Scientist: The target is a bacterial SnoaL-like domain-containing protein: MSDSISTFFDAWQIEDANDRLDQITRAVTVGILYDDPRTPNTVTGIDALSHYVGMFSANAPGWSAKVVSKDTIGNVTRANIAFSGLDPDGVEKTQIGQYFVEKEGDLISRMVGFVGTGEQ

The starting nanobody, numbered sequentially like the target, is: EVQLVESGGRLVRTGGSLRLSCAASGSSASKYIMGWFRQAPGKEREVVALITGSGSLTWHADFVKGRFTISRDNAKNTVYLQMNSLKPEDTAVYYCAAVVGYDGDDYWGQGTQVTVSS

A model of the two together, with the target as the first chain:
Amino acid sequence: MSDSISTFFDAWQIEDANDRLDQITRAVTVGILYDDPRTPNTVTGIDALSHYVGMFSANAPGWSAKVVSKDTIGNVTRANIAFSGLDPDGVEKTQIGQYFVEKEGDLISRMVGFVGTGEQ
Amino acid sequence: EVQLVESGGRLVRTGGSLRLSCAASGSSASKYIMGWFRQAPGKEREVVALITGSGSLTWHADFVKGRFTISRDNAKNTVYLQMNSLKPEDTAVYYCAAVVGYDGDDYWGQGTQVTVSS
């Protein structure tokens, strides 16, 4: 059984813009609020989120995003995501993102992602 | 593997314009997502704009939308940031980066200072 978090992160490997939009639409509310360290302002709504995700999926074919673990307390889920693939020089990379997720029903209504350590 | 050198930062008046350049070298430099980031004193580094390797897709932060434009010329391995309608809050060190996935393994330039005076 796929949950909305896995459904959303599967969209990160979809290169076709229409298919990606459809996948994201099945995972999030129409008013989705998305933040990560690369989004200085909240990405709001399905179209804006699909465009943002598409920057990476279109540029990194063959990369995947997989949910490694989840923990839920109250209405907040902490999800660890493994992003893996080959960089443009052909070097294998695996990178962990940590996301905090809120839902309305089965659909994601808010996500905040963290990558790296947060210090330079 | 990828080396980046920014140039073009200087002092400009409010309302002025400035074009930053980022010269990229190294194999596959034209295949990376490239970005401009900025860091003001005492603040965290923040993304300003991103562009795909081909240049076909761009993304701009809302705080610069309509004022800044990222572009690239892959024949010259150079990424640009055209900055118009500059404001004092745009004062920062601007960094070019070649984006590698989600973590801090991005390739970074040394930064170029932009100062916007009233």

Colleague: All structures and outcomes here come from computation, not experiment.

Scientist: In the binder's CDR1, Tyr32 rests against target Pro88 and hydrogen-bonds to Asp89. Does Tyr32Gly do anything to binding?

Colleague: Yes, it weakens predicted binding, so the starting design remains the parent, the one we build on. No reliable pose emerges to explain this, though glycine may make the loop too flexible.

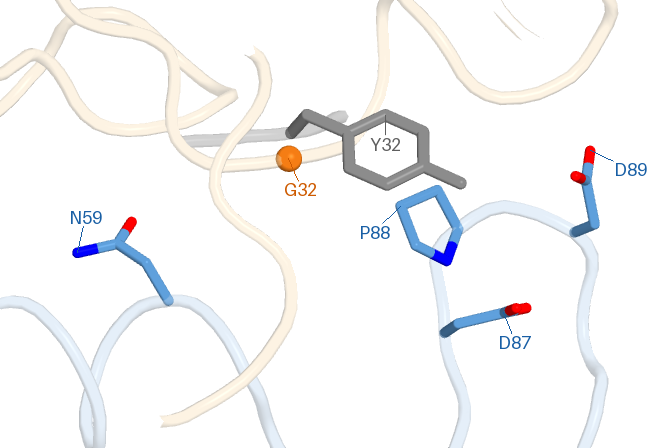
Tyr32Gly near target Pro88 and Asp89, with the old side chain gray, the new residue orange and the target blue. In every panel, a dashed line is a polar contact in that particular model; some don't hold up in repeat predictions, and the text doesn't count them.

Scientist: Leu57 in CDR2 touches target Met55. Is Leu57Tyr better, worse or the same as the parent?

Colleague: Better, by prediction, and it is carried forward. Tyr57 lies against target His51, and binder Val99 and Val100 gain contacts with target Arg38. The broader ring may suit this helical surface.

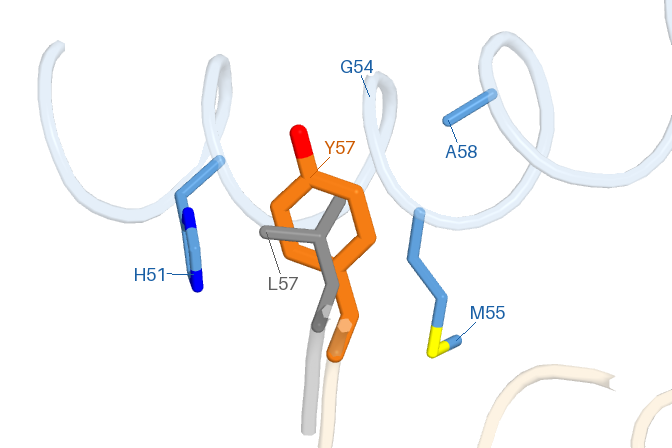
Leu57Tyr beside target His51, Gly54, Met55 and Ala58.

Scientist: Asp105 in CDR3 touches target Lys93 and hydrogen-bonds to Gln95. What happens to binding with Asp105Thr?

Colleague: It is expected to go down, so the parent stays. Thr105 makes no lasting target contact, perhaps because this spot near a lysine prefers a negative charge.

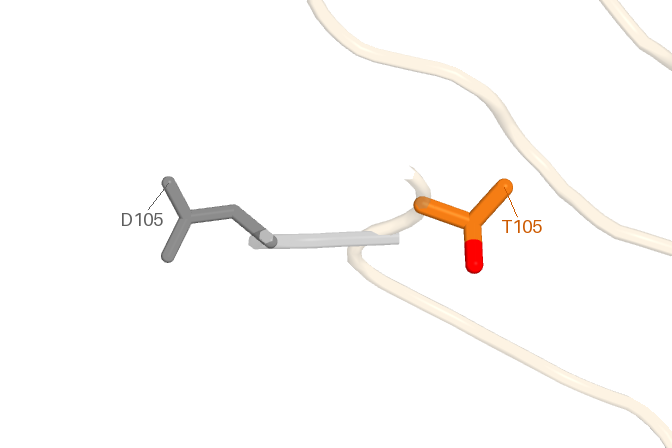
Asp105Thr, with the old binder overlaid on the new pose and no target residue close enough to draw.

Scientist: Trp59 in CDR2 contacts target Pro40, His51, Tyr52 and Met55. Is Trp59Leu expected to keep, gain or lose binding?

Colleague: It is expected to gain a great deal, and becomes the parent. Leu59 keeps all those partners except His51, while binder Val99 reaches target Phe56. A smaller hydrophobic side chain may let the binder settle more comfortably.

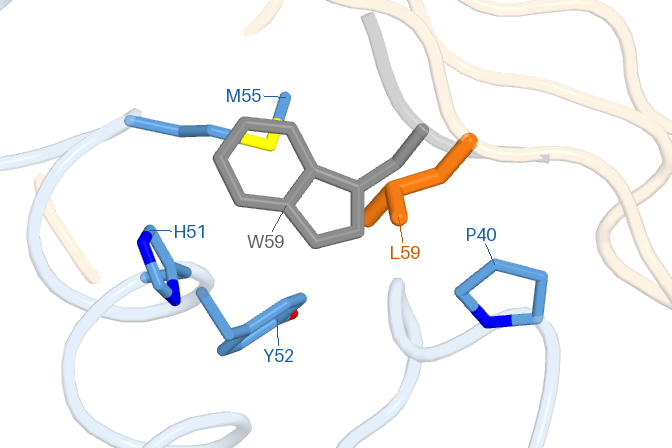
Trp59Leu among target Pro40, His51, Tyr52 and Met55.

Scientist: Val100 in CDR3 touches target Trp63 and Lys93, and its backbone hydrogen-bonds to Arg38 and Gln95. Is Val100Phe favorable or unfavorable?

Colleague: Unfavorable in the model, so this trial leaves the parent unchanged. The ring reaches target Asn59, Ala60, Trp63, Asp87 and Pro88, but both backbone bonds vanish, and CDR1 loses contacts with target Asp89. With these neighbors, the bulk probably displaces the loop.

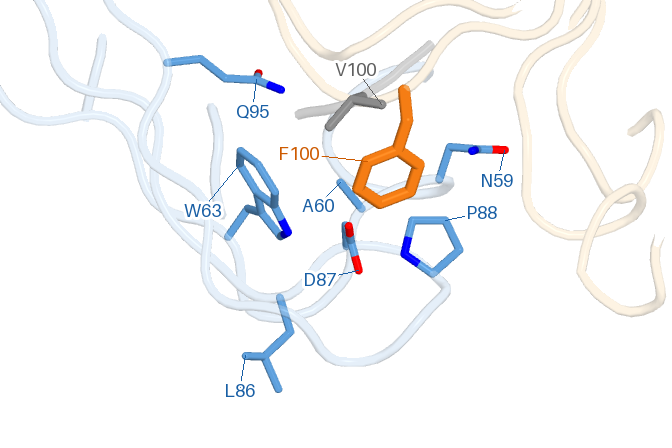
Val100Phe near target Asn59, Trp63, Asp87 and Pro88.

Scientist: Ile33 in CDR1 sits against target Met55, Phe56 and Asn59. Ile33Asn: good idea or bad idea for binding?

Colleague: Bad idea; predicted binding drops, and isoleucine stays. Asn33 hydrogen-bonds to target Asn59 and the Met55 backbone, which apparently cannot repay the lost hydrophobic packing on Met55 and Phe56.

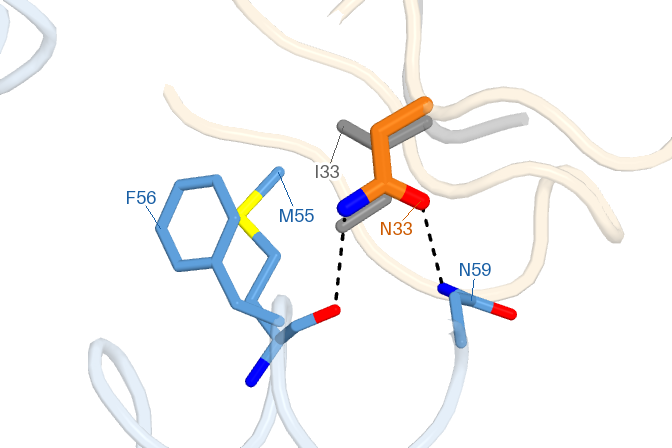
Ile33Asn beside target Met55, Phe56 and Asn59.

Scientist: Ser28 in CDR1 hydrogen-bonds to target Asp89 and the Pro88 backbone. Does Ser28Arg affect binding at all?

Colleague: Not really; it is predicted to be neutral and isn't kept. Arg28 touches both residues without those bonds. Attraction to the aspartate might compensate, although no salt bridge appears.

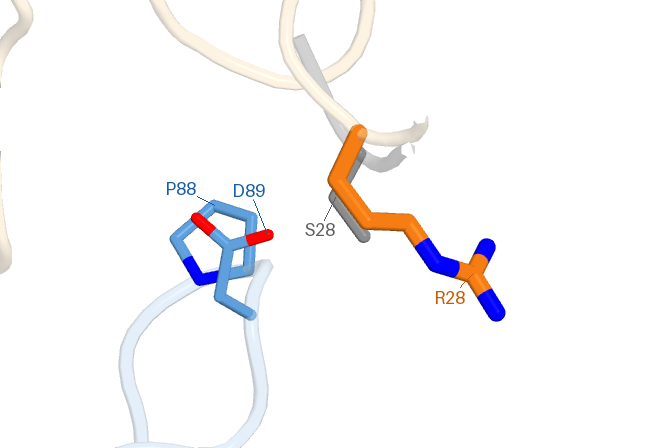
Ser28Arg beside target Pro88 and Asp89.

Scientist: Thr52 in CDR2 leans on target Met55. Is Thr52Ser better, worse or the same?

Colleague: Worse, as computed, so threonine stays. Ser52 only grazes target Met55 and Asn59, suggesting that the missing methyl group supplies useful packing.

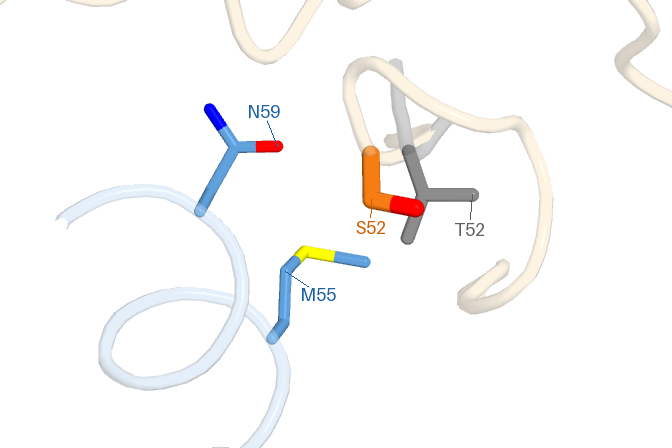
Thr52Ser near target Met55 and Asn59.

Scientist: Gly104 in CDR3 just brushes target Arg38 and Val115. What happens with Gly104Glu?

Colleague: Modelled binding goes down, so glycine remains. Glu104 meets target Val115, but binder Val99 loses target Phe56, and binder Val100 loses its backbone bond to Arg38. The loop may need glycine's small size or flexibility.

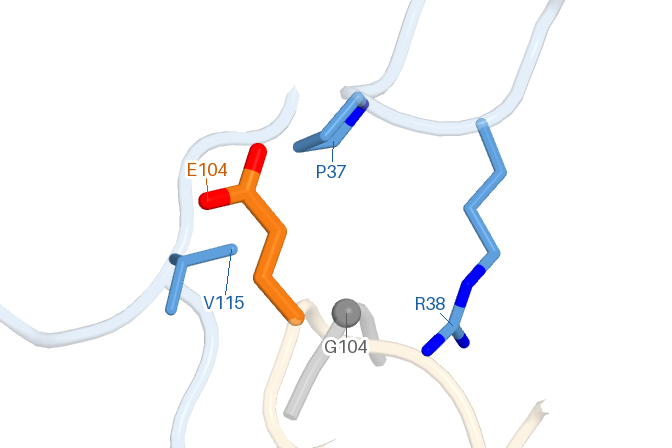
Gly104Glu near target Pro37, Arg38 and Val115.

Scientist: In the current parent, CDR2's Tyr57 rests on target Met55. Should Tyr57Trp keep, gain or lose binding?

Colleague: It is predicted to lose binding, and tyrosine stays. Trp57 hydrogen-bonds to target His51 and touches Gly54 and Met55, yet CDR3 gives up contacts with target Phe56, Trp63 and Asp87. The larger ring may fit locally while shifting the rest of the binder.

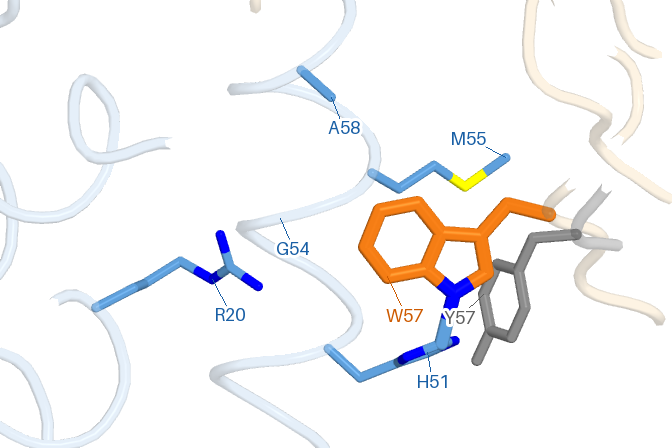
Tyr57Trp near target Arg20, His51, Gly54 and Met55.

Scientist: Asp106 in CDR3 forms a salt bridge with target Arg38. State whether Asp106Glu is favorable or unfavorable.

Colleague: Unfavorable for predicted binding, so it is dropped. The bridge survives, but some packing on target Phe56 and Asp89 goes. Accommodating the longer side chain may nudge the loops.

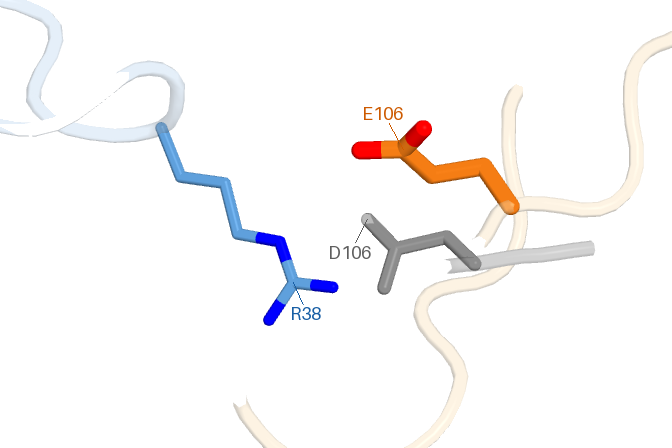
Asp106Glu beside target Arg38.

Scientist: Tyr102 in CDR3 nestles among target Trp12, Phe56, Ala60, Trp63, Ala65 and Phe83, with hydrogen bonds to Arg38 and the Trp12 backbone. Tyr102Trp: good idea or bad?

Colleague: Neither, really. Computed binding holds steady, and the parent stays. Trp102 keeps the aromatic neighbors and the Arg38 bond, and bonds to the backbone of target Ala60 instead of Trp12. This pocket seems to accept different aromatic rings.

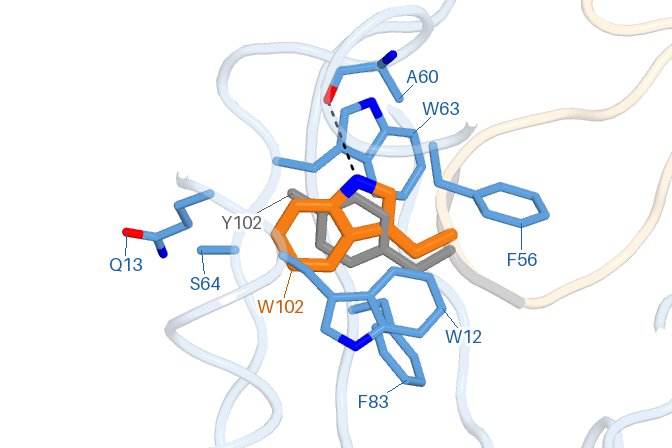
Tyr102Trp among target Trp12, Phe56, Trp63 and Phe83.

Scientist: Binder Val100 still touches target Trp63 and Lys93, with backbone bonds to Arg38 and Gln95. Does Val100His do anything to binding?

Colleague: Yes, it weakens it in the prediction and is set aside. His100 touches target Asp87 and Pro88 but loses both bonds. As with phenylalanine, a ring seems to fit poorly in the otherwise unchanged loop.

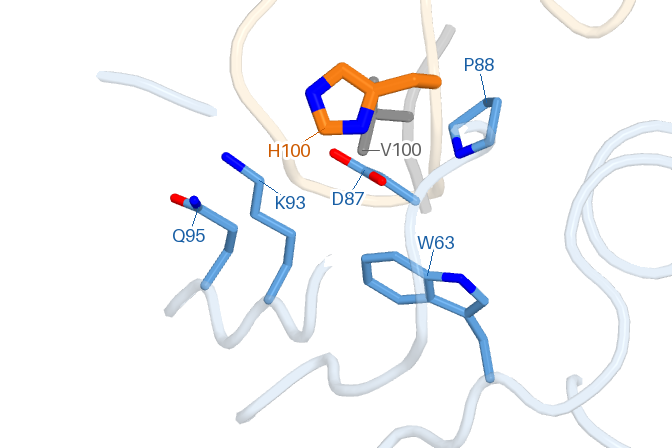
Val100His near target Trp63, Asp87, Pro88 and Gln95.

Scientist: CDR1's Tyr32 contacts target Pro88 and Asp89, hydrogen-bonding to the latter. Is Tyr32Pro better, worse or the same?

Colleague: About the same by prediction, so tyrosine remains. Pro32 scarcely reaches target Asn59, and binder Ser28 loses its hydrogen bonds, but binder Ile33 gains a backbone bond to Asn59. Given glycine's result in an earlier parent, loop shape may matter more here than tyrosine's contacts.

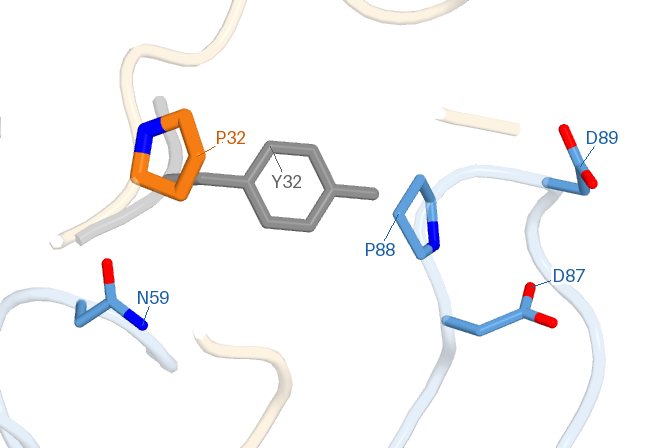
Tyr32Pro near target Asn59, Pro88 and Asp89.

Scientist: This trial combines Leu50Tyr in CDR2 with Val100Phe, Gly101Met and Tyr102Phe in CDR3. Leu50 touches target Arg38 and Met55, Val100 has its two backbone bonds, Gly101 skims the target around Trp63, and Tyr102 fills the aromatic pocket. What happens to binding?

Colleague: It is predicted to go up, and all four swaps enter the parent. Tyr50 keeps leucine's partners and adds a hydrogen bond to the target's Arg38 backbone. Phe100 covers target Ala60, Trp63, Asp87 and Pro88, Met101 meets target Trp63 and Phe83, and Phe102 contacts target Trp12 and Phe83.

Target Arg38 now bonds to the backbones of Met101 and Phe102, and target Gln95 to that of Phe102. This may replace the anchoring lost with Val100Phe alone, though no single swap can take the credit.

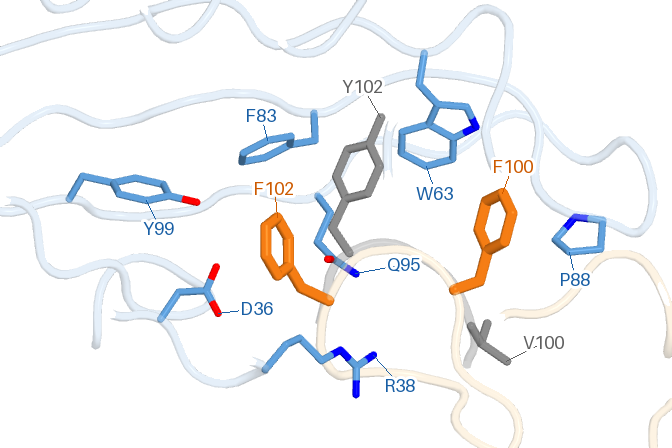
Tyr102Phe and Val100Phe near target Arg38, Trp63, Phe83 and Gln95, with the old binder overlaid on the new pose.

Scientist: With binder Met101 against target Trp63 and Phe83 and bonded to Arg38, is Met101Val expected to keep, gain or lose binding?

Colleague: Expected to lose it, so methionine stays. Val101 retains only target Trp63, and the Arg38 bond shifts to binder Phe100. The short, branched side chain probably cannot reach Phe83.

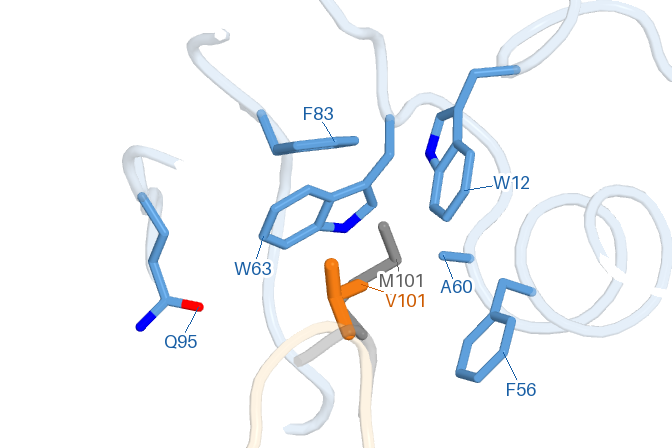
Met101Val near target Trp12, Phe56, Trp63 and Phe83.

Scientist: Which design is best overall?

Colleague: The one carrying Leu50Tyr, Leu57Tyr, Trp59Leu, Val100Phe, Gly101Met and Tyr102Phe, predicted to bind far better than the start: EVQLVESGGRLVRTGGSLRLSCAASGSSASKYIMGWFRQAPGKEREVVAYITGSGSYTLHADFVKGRFTISRDNAKNTVYLQMNSLKPEDTAVYYCAAVFMFDGDDYWGQGTQVTVSS

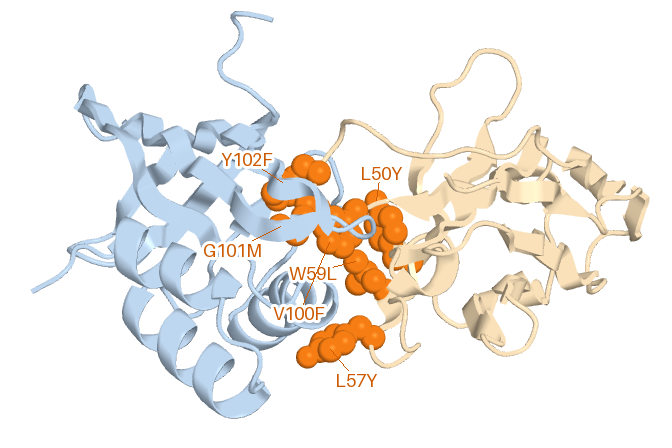
The final complex, with the target pale blue, the binder pale orange and the changed side chains as orange spheres.

Scientist: What does this target want from a binder?

Colleague: The predictions favor well-sized hydrophobic groups around the target's Met55 helix: Ile33, the methyl of Thr52, tyrosine at 57 and especially leucine rather than tryptophan at 59. Around target Trp12, Trp63 and Phe83, they favor an aromatic ring at binder position 102 and a long, flexible side chain at 101, alongside Phe100 and Tyr50. Backbone bonds to target Arg38 and Gln95 and the binder's Asp106 salt bridge appear to anchor CDR3.

They disfavor glycine at binder position 32, asparagine at 33, tryptophan at 57, a ring introduced alone at 100, glutamate at 104 or 106, and threonine at 105. Extra local contacts tend not to help when they cost packing or backbone bonds that nothing replaces.